Side-chain replacements in an antibody Fv against a Myb-like domain-containing protein

The target was a Myb-like domain-containing protein from Pentapetalae.

Target sequence: MTKVWFSTYPAIPQLRRKKLPWTREEEEKLKEGFQMYSSLNEKSIPWKNILDYGESVFQKGRTPMDLKDKWRNICKGSLKL

Starting heavy chain (HC) and light chain (LC), each numbered sequentially: VH: QVQLVQSGAEVKKPGSSVKVSCKASGGTSSNNTISWVRQAPGQGLEWMGWININNGNTNYAQKFQGRVIITADESSNTAYMELNSLKSEDTAVYYCAKANFLSDSGDSNAGVIIFDIWGQGTMVTVSS VL: DIVLTQTPLSLPVSLGDQASISCRSSQSLVDSDGLTFLHWYLQKPGQSPKLLIYKGSDRFSGVPDRFSGSGSGTDFTLKISRVEAEDLGVYFCSQGRNIRSFTFGAGTKLELK

Predicted complex (target, then binder):
Amino acid sequence: MTKVWFSTYPAIPQLRRKKLPWTREEEEKLKEGFQMYSSLNEKSIPWKNILDYGESVFQKGRTPMDLKDKWRNICKGSLKL
Amino acid sequence: QVQLVQSGAEVKKPGSSVKVSCKASGGTSSNNTISWVRQAPGQGLEWMGWININNGNTNYAQKFQGRVIITADESSNTAYMELNSLKSEDTAVYYCAKANFLSDSGDSNAGVIIFDIWGQGTMVTVSS
Amino acid sequence: DIVLTQTPLSLPVSLGDQASISCRSSQSLVDSDGLTFLHWYLQKPGQSPKLLIYKGSDRFSGVPDRFSGSGSGTDFTLKISRVEAEDLGVYFCSQGRNIRSFTFGAGTKLELK
Repeated sequence: MTKVWFSTYPAIPQLRRKKLPWTREEEEKLKEGFQMYSSLNEKSIPWKNILDYGESVFQKGRTPMDLKDKWRNICKGSLKL
Repeated sequence: QVQLVQSGAEVKKPGSSVKVSCKASGGTSSNNTISWVRQAPGQGLEWMGWININNGNTNYAQKFQGRVIITADESSNTAYMELNSLKSEDTAVYYCAKANFLSDSGDSNAGVIIFDIWGQGTMVTVSS
Repeated sequence: DIVLTQTPLSLPVSLGDQASISCRSSQSLVDSDGLTFLHWYLQKPGQSPKLLIYKGSDRFSGVPDRFSGSGSGTDFTLKISRVEAEDLGVYFCSQGRNIRSFTFGAGTKLELK
């Protein structure tokens, strides 16, 4: 009787969770946070403070870089119009 | 260094309004966010709201929502606070203070907001 | 709004004493990265408030090293190792974690016995 009890450690199943698309609520919170924070720090936008400000709305796992990248995309869309 | 100079003392009747000015002068003014904070006689400090002079964006404390109007004139680098429907409990010294963002060491994405430069205060007395 | 509770409200001292002032918040003032949103101001008699300590423990420019701040989460302390006459006045803790809601403690009056 051969028992194969040992499973290999799962190949990172939870680390490959896909991020959800941005919701309209998230986009509106980002715009709000940007307006509130953007002029407070002359040298850069405090994306971490904006993330903390919108904690109850932003998807779990959003990062300051995610907010920065999303904002850049919003600005590109506006300029093209 | 930035200096904040406020308008003079005011005596008002209940039900009226007051408008206090705060002129920022000196220094480099790339970030001009001005808060209003009041202090009743013998009491603590109470934040009322702020304005960014350059873009006109405002935030109001919930207690003062609907009673306070904060405005600015960018050309004169002056902020204004107007408080309506005055009551005797509005008797206080009204301060303007510059809000400043202090970055966390090694992380320009994060920081705190403090009030590092204050005006001299404006006494507003509401007498019944 | 985050409520800040200071104790004591009045602190009589002799010059040269150590002094300790407590501030307790109704919610955590420390984020997941350890950034602390609790600050201390001193208002000397007849003057506007001045910043002493920010981020719980960082001394603002020109503040003597006899002032120290400590604490985490909801409990914070300001200490003065050796009180001088110029230290007399009212000490306020403050927080601004949500920039739509800045709040202050009721103040602690440091005064001579």

All structures and binding changes were predicted by computer, not measured in the lab.

Trial 1 set HC S103A against the starting design, and predicted binding was a tie. The serine, in CDR-H3, had only grazed target N41, and alanine made no lasting contact, so the hydroxyl apparently contributed little. The starting design remained the current lead.

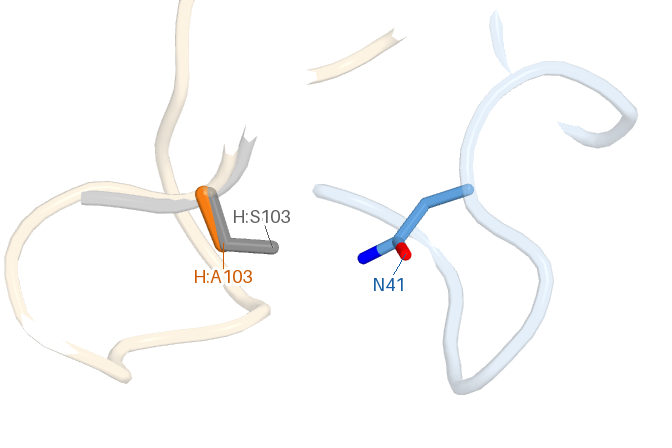
HC S103A beside target N41, with the old side chain gray, the new one orange and target residues blue. The close-ups each come from a single predicted structure, whose polar contacts are dashed; the text goes by what most predictions agree on, which may be fewer bonds.

In trial 2, HC S30A+I113P was a large step backward in predicted binding. HC S30 in CDR-H1 had hydrogen-bonded to target E42, and HC I113 in CDR-H3 had rested against target L40. The variant could not be placed reliably on the target. Losing either contact, or straining the loop with proline, might have been responsible.

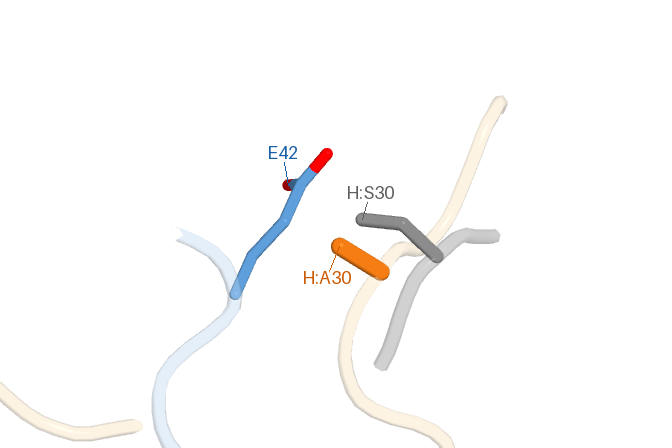
HC S30A near target E42, overlaid on the earlier design's pose.

Trial 3 compared HC N52H + LC R100F with the current lead, and the computed outcome was negative for binding. In CDR-H2, histidine traded a hydrogen bond to target S39 for one to the backbone of target M36, and lay against target S39 and L40. In CDR-L3, phenylalanine leaned on target Y53 but lacked arginine's hydrogen bond to it, its salt bridge to target E32 and its contact with target M36. Neither replacement was tested alone.

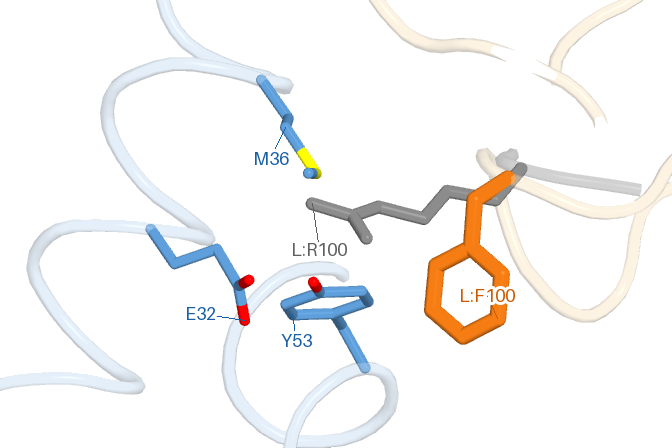
LC R100F with target E32, M36 and Y53.

Carrying HC F101Y in trial 4, the binder was expected to attach about as firmly as the current lead. Tyrosine preserved this CDR-H3 ring's contacts with target L40, N41 and P46 and hydrogen-bonded to target N49, while hydrogen bonds to target S39 and Y53 disappeared elsewhere. The site seemed to accept either ring, and phenylalanine stayed.

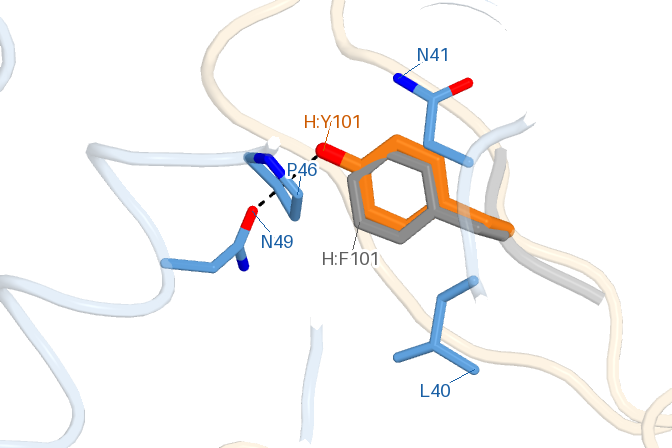
HC F101Y among target L40, N41, P46 and N49.

In trial 5, HC N55S+S108Q left predicted affinity essentially as it was. Both residues at HC 55 in CDR-H2 merely brushed target S39. HC 108 in CDR-H3 hydrogen-bonded to target S44 through its own backbone, which probably explained why glutamine served as well as serine.

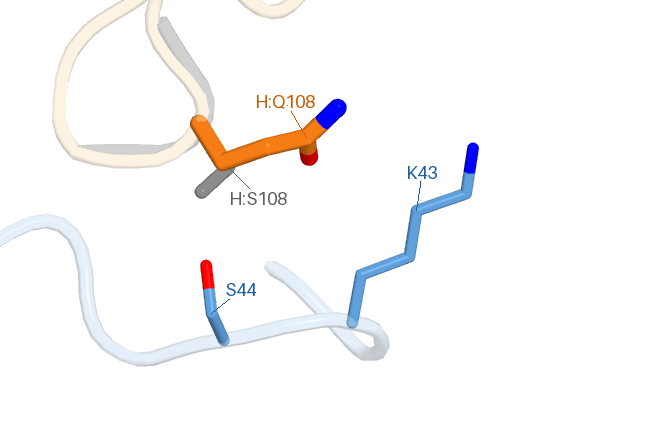
HC S108Q beside target K43 and S44.

For HC N31D+N59D in trial 6, the computed verdict was an impaired binder. HC N31 in CDR-H1 had touched target L40 and hydrogen-bonded to its backbone. Aspartate lost both interactions and put a negative charge near target E42, a likely source of repulsion. In CDR-H2, HC D59 also lost most of asparagine's contact with target M36, so either replacement could have contributed.

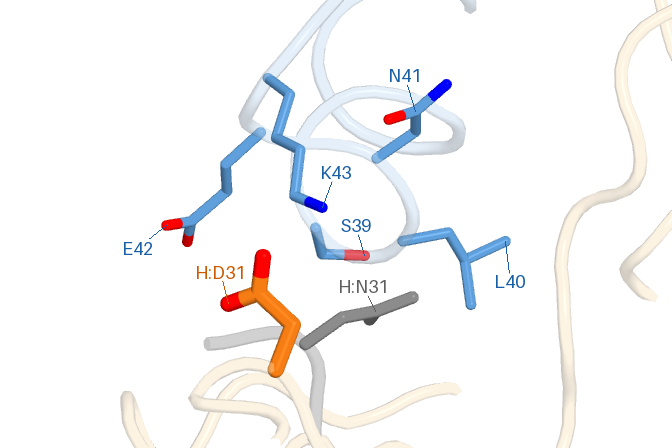
HC N31D beside target residues S39 through K43.

Trial 7 matched LC R100L against the current lead, and modelled binding came out about even. Leucine kept the contact with target M36 but gave up the salt bridge to target E32 and the hydrogen bond to target Y53. Those polar links appeared dispensable, although new contacts, including LC N98 against target Y53, may have compensated.

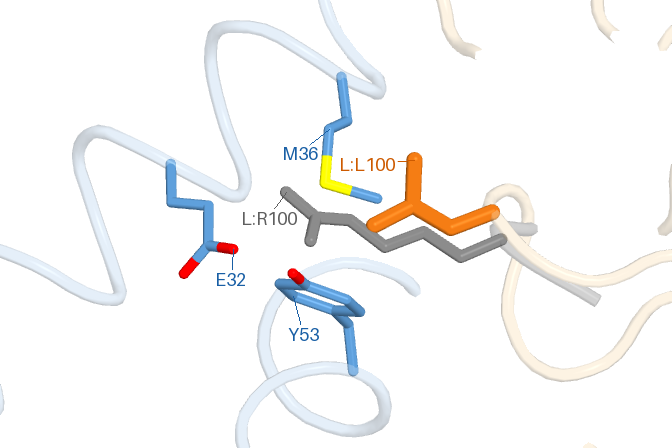
LC R100L with target E32, M36 and Y53.

In terms of predicted binding, HC S30A+G111I in trial 8 was a step backward. Alanine lost the hydrogen bond to target E42. In CDR-H3, isoleucine kept glycine's backbone hydrogen bond to target N49 and reached target P46, but the binder shifted and HC F101 came away from target N41 and P46. The added bulk may have displaced that ring, though its effect could not be separated from that of HC S30A.

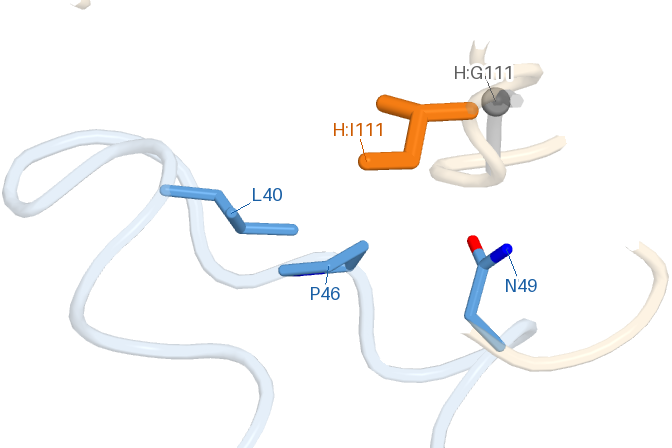
HC G111I with target L40, P46 and N49.

Trial 9 compared HC S103E with the current lead, still the starting design, and the computed outcome was positive for binding. Where serine had scarcely reached target N41, glutamate formed a hydrogen bond, and HC N31 also settled against target E42. Since alanine had made little difference here, the gain plausibly came from a polar side chain long enough to meet the target's amide. This variant became the current lead.

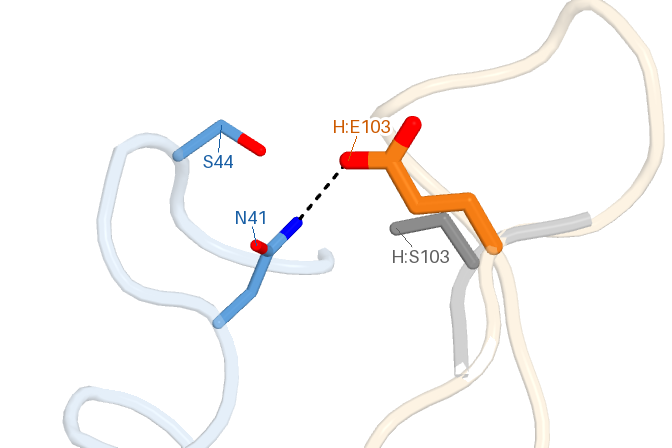
HC S103E with target N41 and S44.

With HC T33I+N109F in trial 10, the binder was predicted to attach more firmly. In CDR-H1, isoleucine lay against target L40, whereas threonine in the current lead had only skimmed target S39. In CDR-H3, phenylalanine retained the backbone-to-backbone hydrogen bonds with target W47 and K48 and added packing against target W47, P64 and M65. Both replacements covered nonpolar surface, so either might have supplied the gain, and both were carried forward.

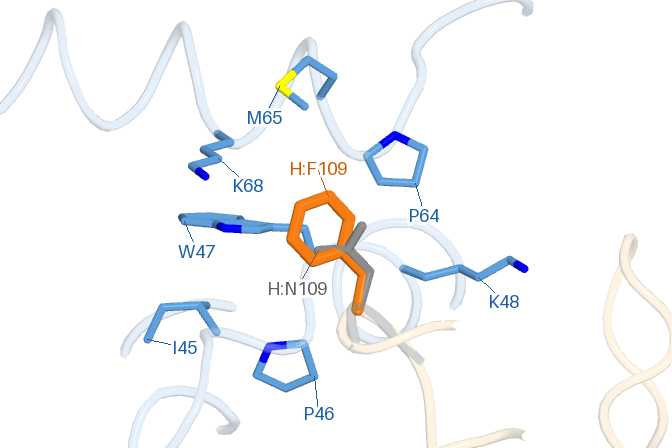
HC N109F with target W47, K48, P64, M65 and their neighbours.

In trial 11, HC F109D sharply weakened predicted affinity, and no trustworthy arrangement of the complex emerged. Phenylalanine had sat against target W47, P64 and M65. A short, charged carboxylate is costly to strip of water and probably suited that nonpolar patch poorly, even though the similarly sized but neutral asparagine had been tolerated.

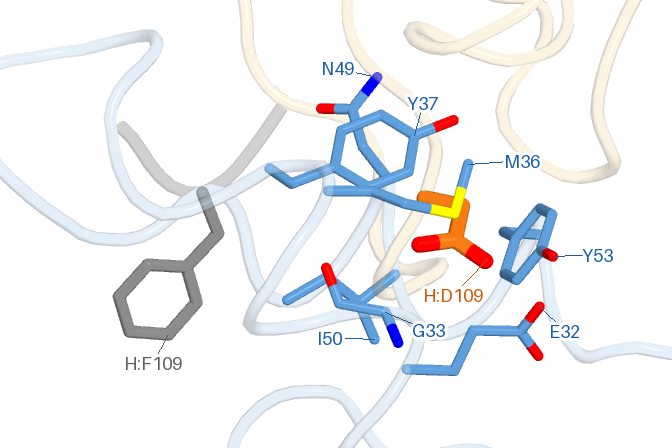
HC F109D overlaid on the earlier design's pose, with target residues including M36, Y37, N49 and Y53.

The modelled verdict on HC F101Q+S108K in trial 12 was a severely impaired binder, whose position on the target was uncertain. Glutamine removed the ring that had covered target L40, N41 and P46, and lysine added a charge where the binder's backbone had bonded to target S44. Earlier tolerance at HC 108 made the lost ring the likelier cause, but this was not isolated.

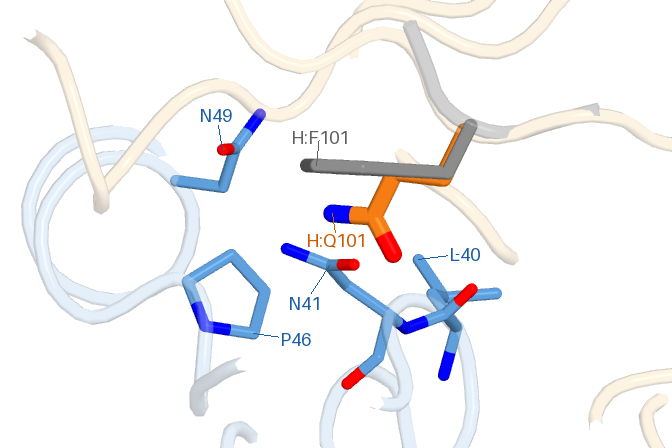
HC F101Q overlaid on the earlier design's pose, with target L40, N41, P46 and N49.

Trial 13 set HC N31S + LC R97Y against the current lead, which held a large advantage in predicted binding. HC N31 had bonded to the backbone of target L40 and touched target E42. LC R97 in CDR-L3 had made a salt bridge to target D52 and a backbone hydrogen bond to target Y37. Tyrosine could not supply that charge pair, but with two replacements and no dependable structure, the cause stayed open.

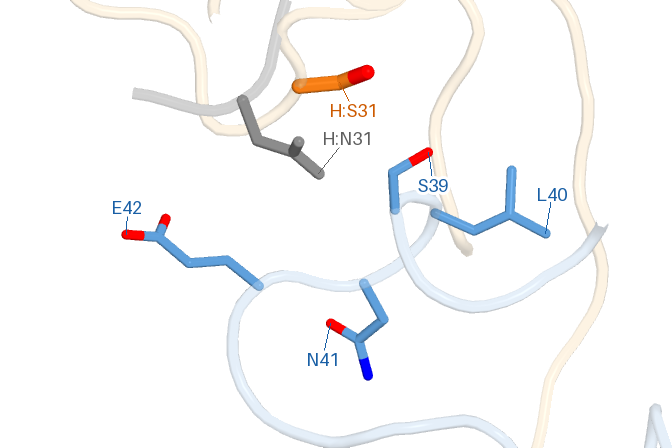
HC N31S overlaid on the earlier design's pose, beside target residues S39 through E42.

In trial 14, HC I33L+F109K was neither a gain nor a loss in predicted binding, and was not kept. Leucine met target L40 as isoleucine had. Lysine retained the backbone bond with target K48 but lost the one with target W47, along with the ring's packing. The contacts did not readily explain the tie, which cautioned against crediting phenylalanine alone for trial 10.

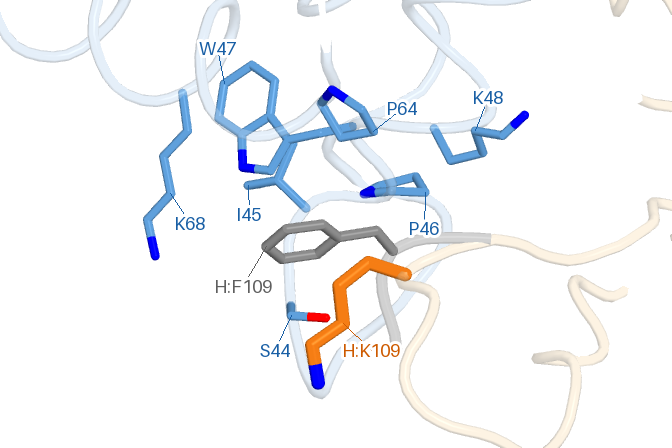
HC F109K with target W47, K48, P64, K68 and their neighbours.

Trial 15 compared HC N31Y with the current lead, and the computed outcome was flat for binding. Tyrosine gave up the hydrogen bond to the backbone of target L40 and spread across target S39, L40, N41 and E42. Broader packing may have offset the lost bond. Asparagine stayed.

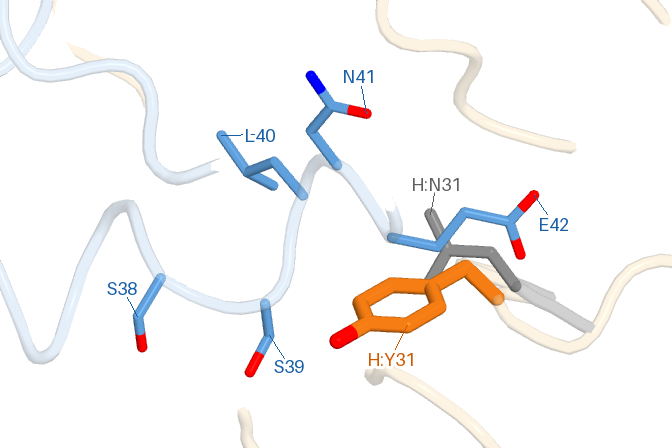
HC N31Y beside target residues S38 through E42.

Carrying HC F109M in trial 16, the binder was expected to hold on with about equal firmness. Methionine preserved the backbone bonds with target W47 and K48 and touched target W47 and M65, though no longer P64. As with lysine, an aromatic ring appeared unnecessary here, and the current lead was unchanged.

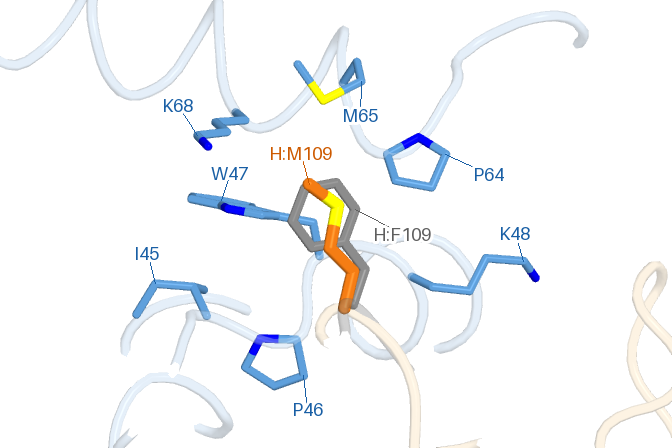
HC F109M with target W47, K48, P64, M65 and their neighbours.

In trial 17, HC N57L+S108P improved predicted affinity. In CDR-H2, asparagine had made only glancing contact with target S39, whereas leucine nestled against Q35 and M36 on a target helix. Proline kept the backbone hydrogen bond to target S44 and added one to target N41. Elsewhere, HC W50 switched from target L40 to M36. Added nonpolar packing, a stiffer CDR-H3 or both could have helped, and the pair was carried forward.

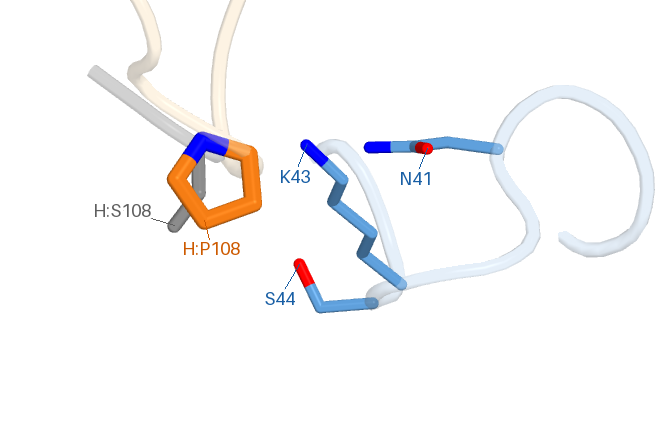
HC S108P with target N41, K43 and S44.

The best design overall carried HC T33I+N57L+S103E+S108P+N109F with an unchanged LC. It was predicted to bind far better than the starting design, and its interface was modelled with confidence.

Final sequences: VH: QVQLVQSGAEVKKPGSSVKVSCKASGGTSSNNIISWVRQAPGQGLEWMGWININNGLTNYAQKFQGRVIITADESSNTAYMELNSLKSEDTAVYYCAKANFLEDSGDPFAGVIIFDIWGQGTMVTVSS VL: DIVLTQTPLSLPVSLGDQASISCRSSQSLVDSDGLTFLHWYLQKPGQSPKLLIYKGSDRFSGVPDRFSGSGSGTDFTLKISRVEAEDLGVYFCSQGRNIRSFTFGAGTKLELK

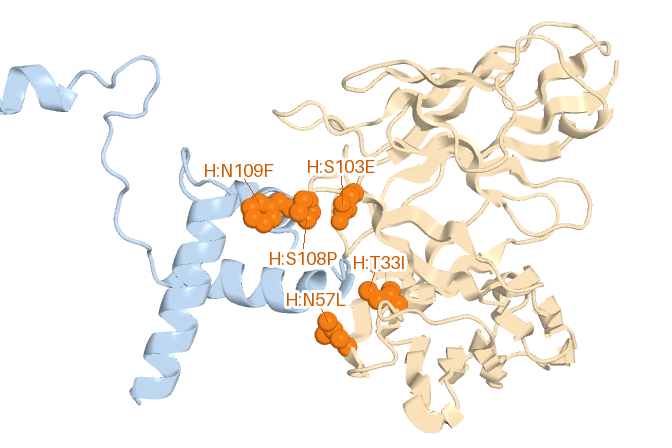
The final complex, with the target pale blue, the binder pale orange and side chains that differ from the start as orange spheres.

Taken together, the predictions favored nonpolar cover for target M36 and L40, supplied by HC W50, L57, F101 and I113 and LC I99. Either phenylalanine or tyrosine suited HC 101, and isoleucine or leucine appeared acceptable at HC 33. Along the target loop from N41 to P46, they favored a long hydrogen-bond acceptor at HC 103, where glutamate gave the only gain traced to a single replacement. HC 108, 109 and 111 held the target through their backbones, with proline, phenylalanine and glycine in the best design, although methionine and, alongside HC I33L, lysine also served at HC 109. Complementary charges completed the interface, with LC D31 and D33 facing target K48 and LC R97 facing target D52, while the charge at LC 100 was optional.

The predictions argued most directly against aspartate at HC 109. The other warnings came from paired replacements and were less certain: placing an acid at HC 31 near target E42 or at HC 59 beside target M36, removing the HC S30 hydroxyl, the HC F101 ring or the LC R97 charge, and introducing histidine at HC 52, bulk at HC 111 or proline at HC 113.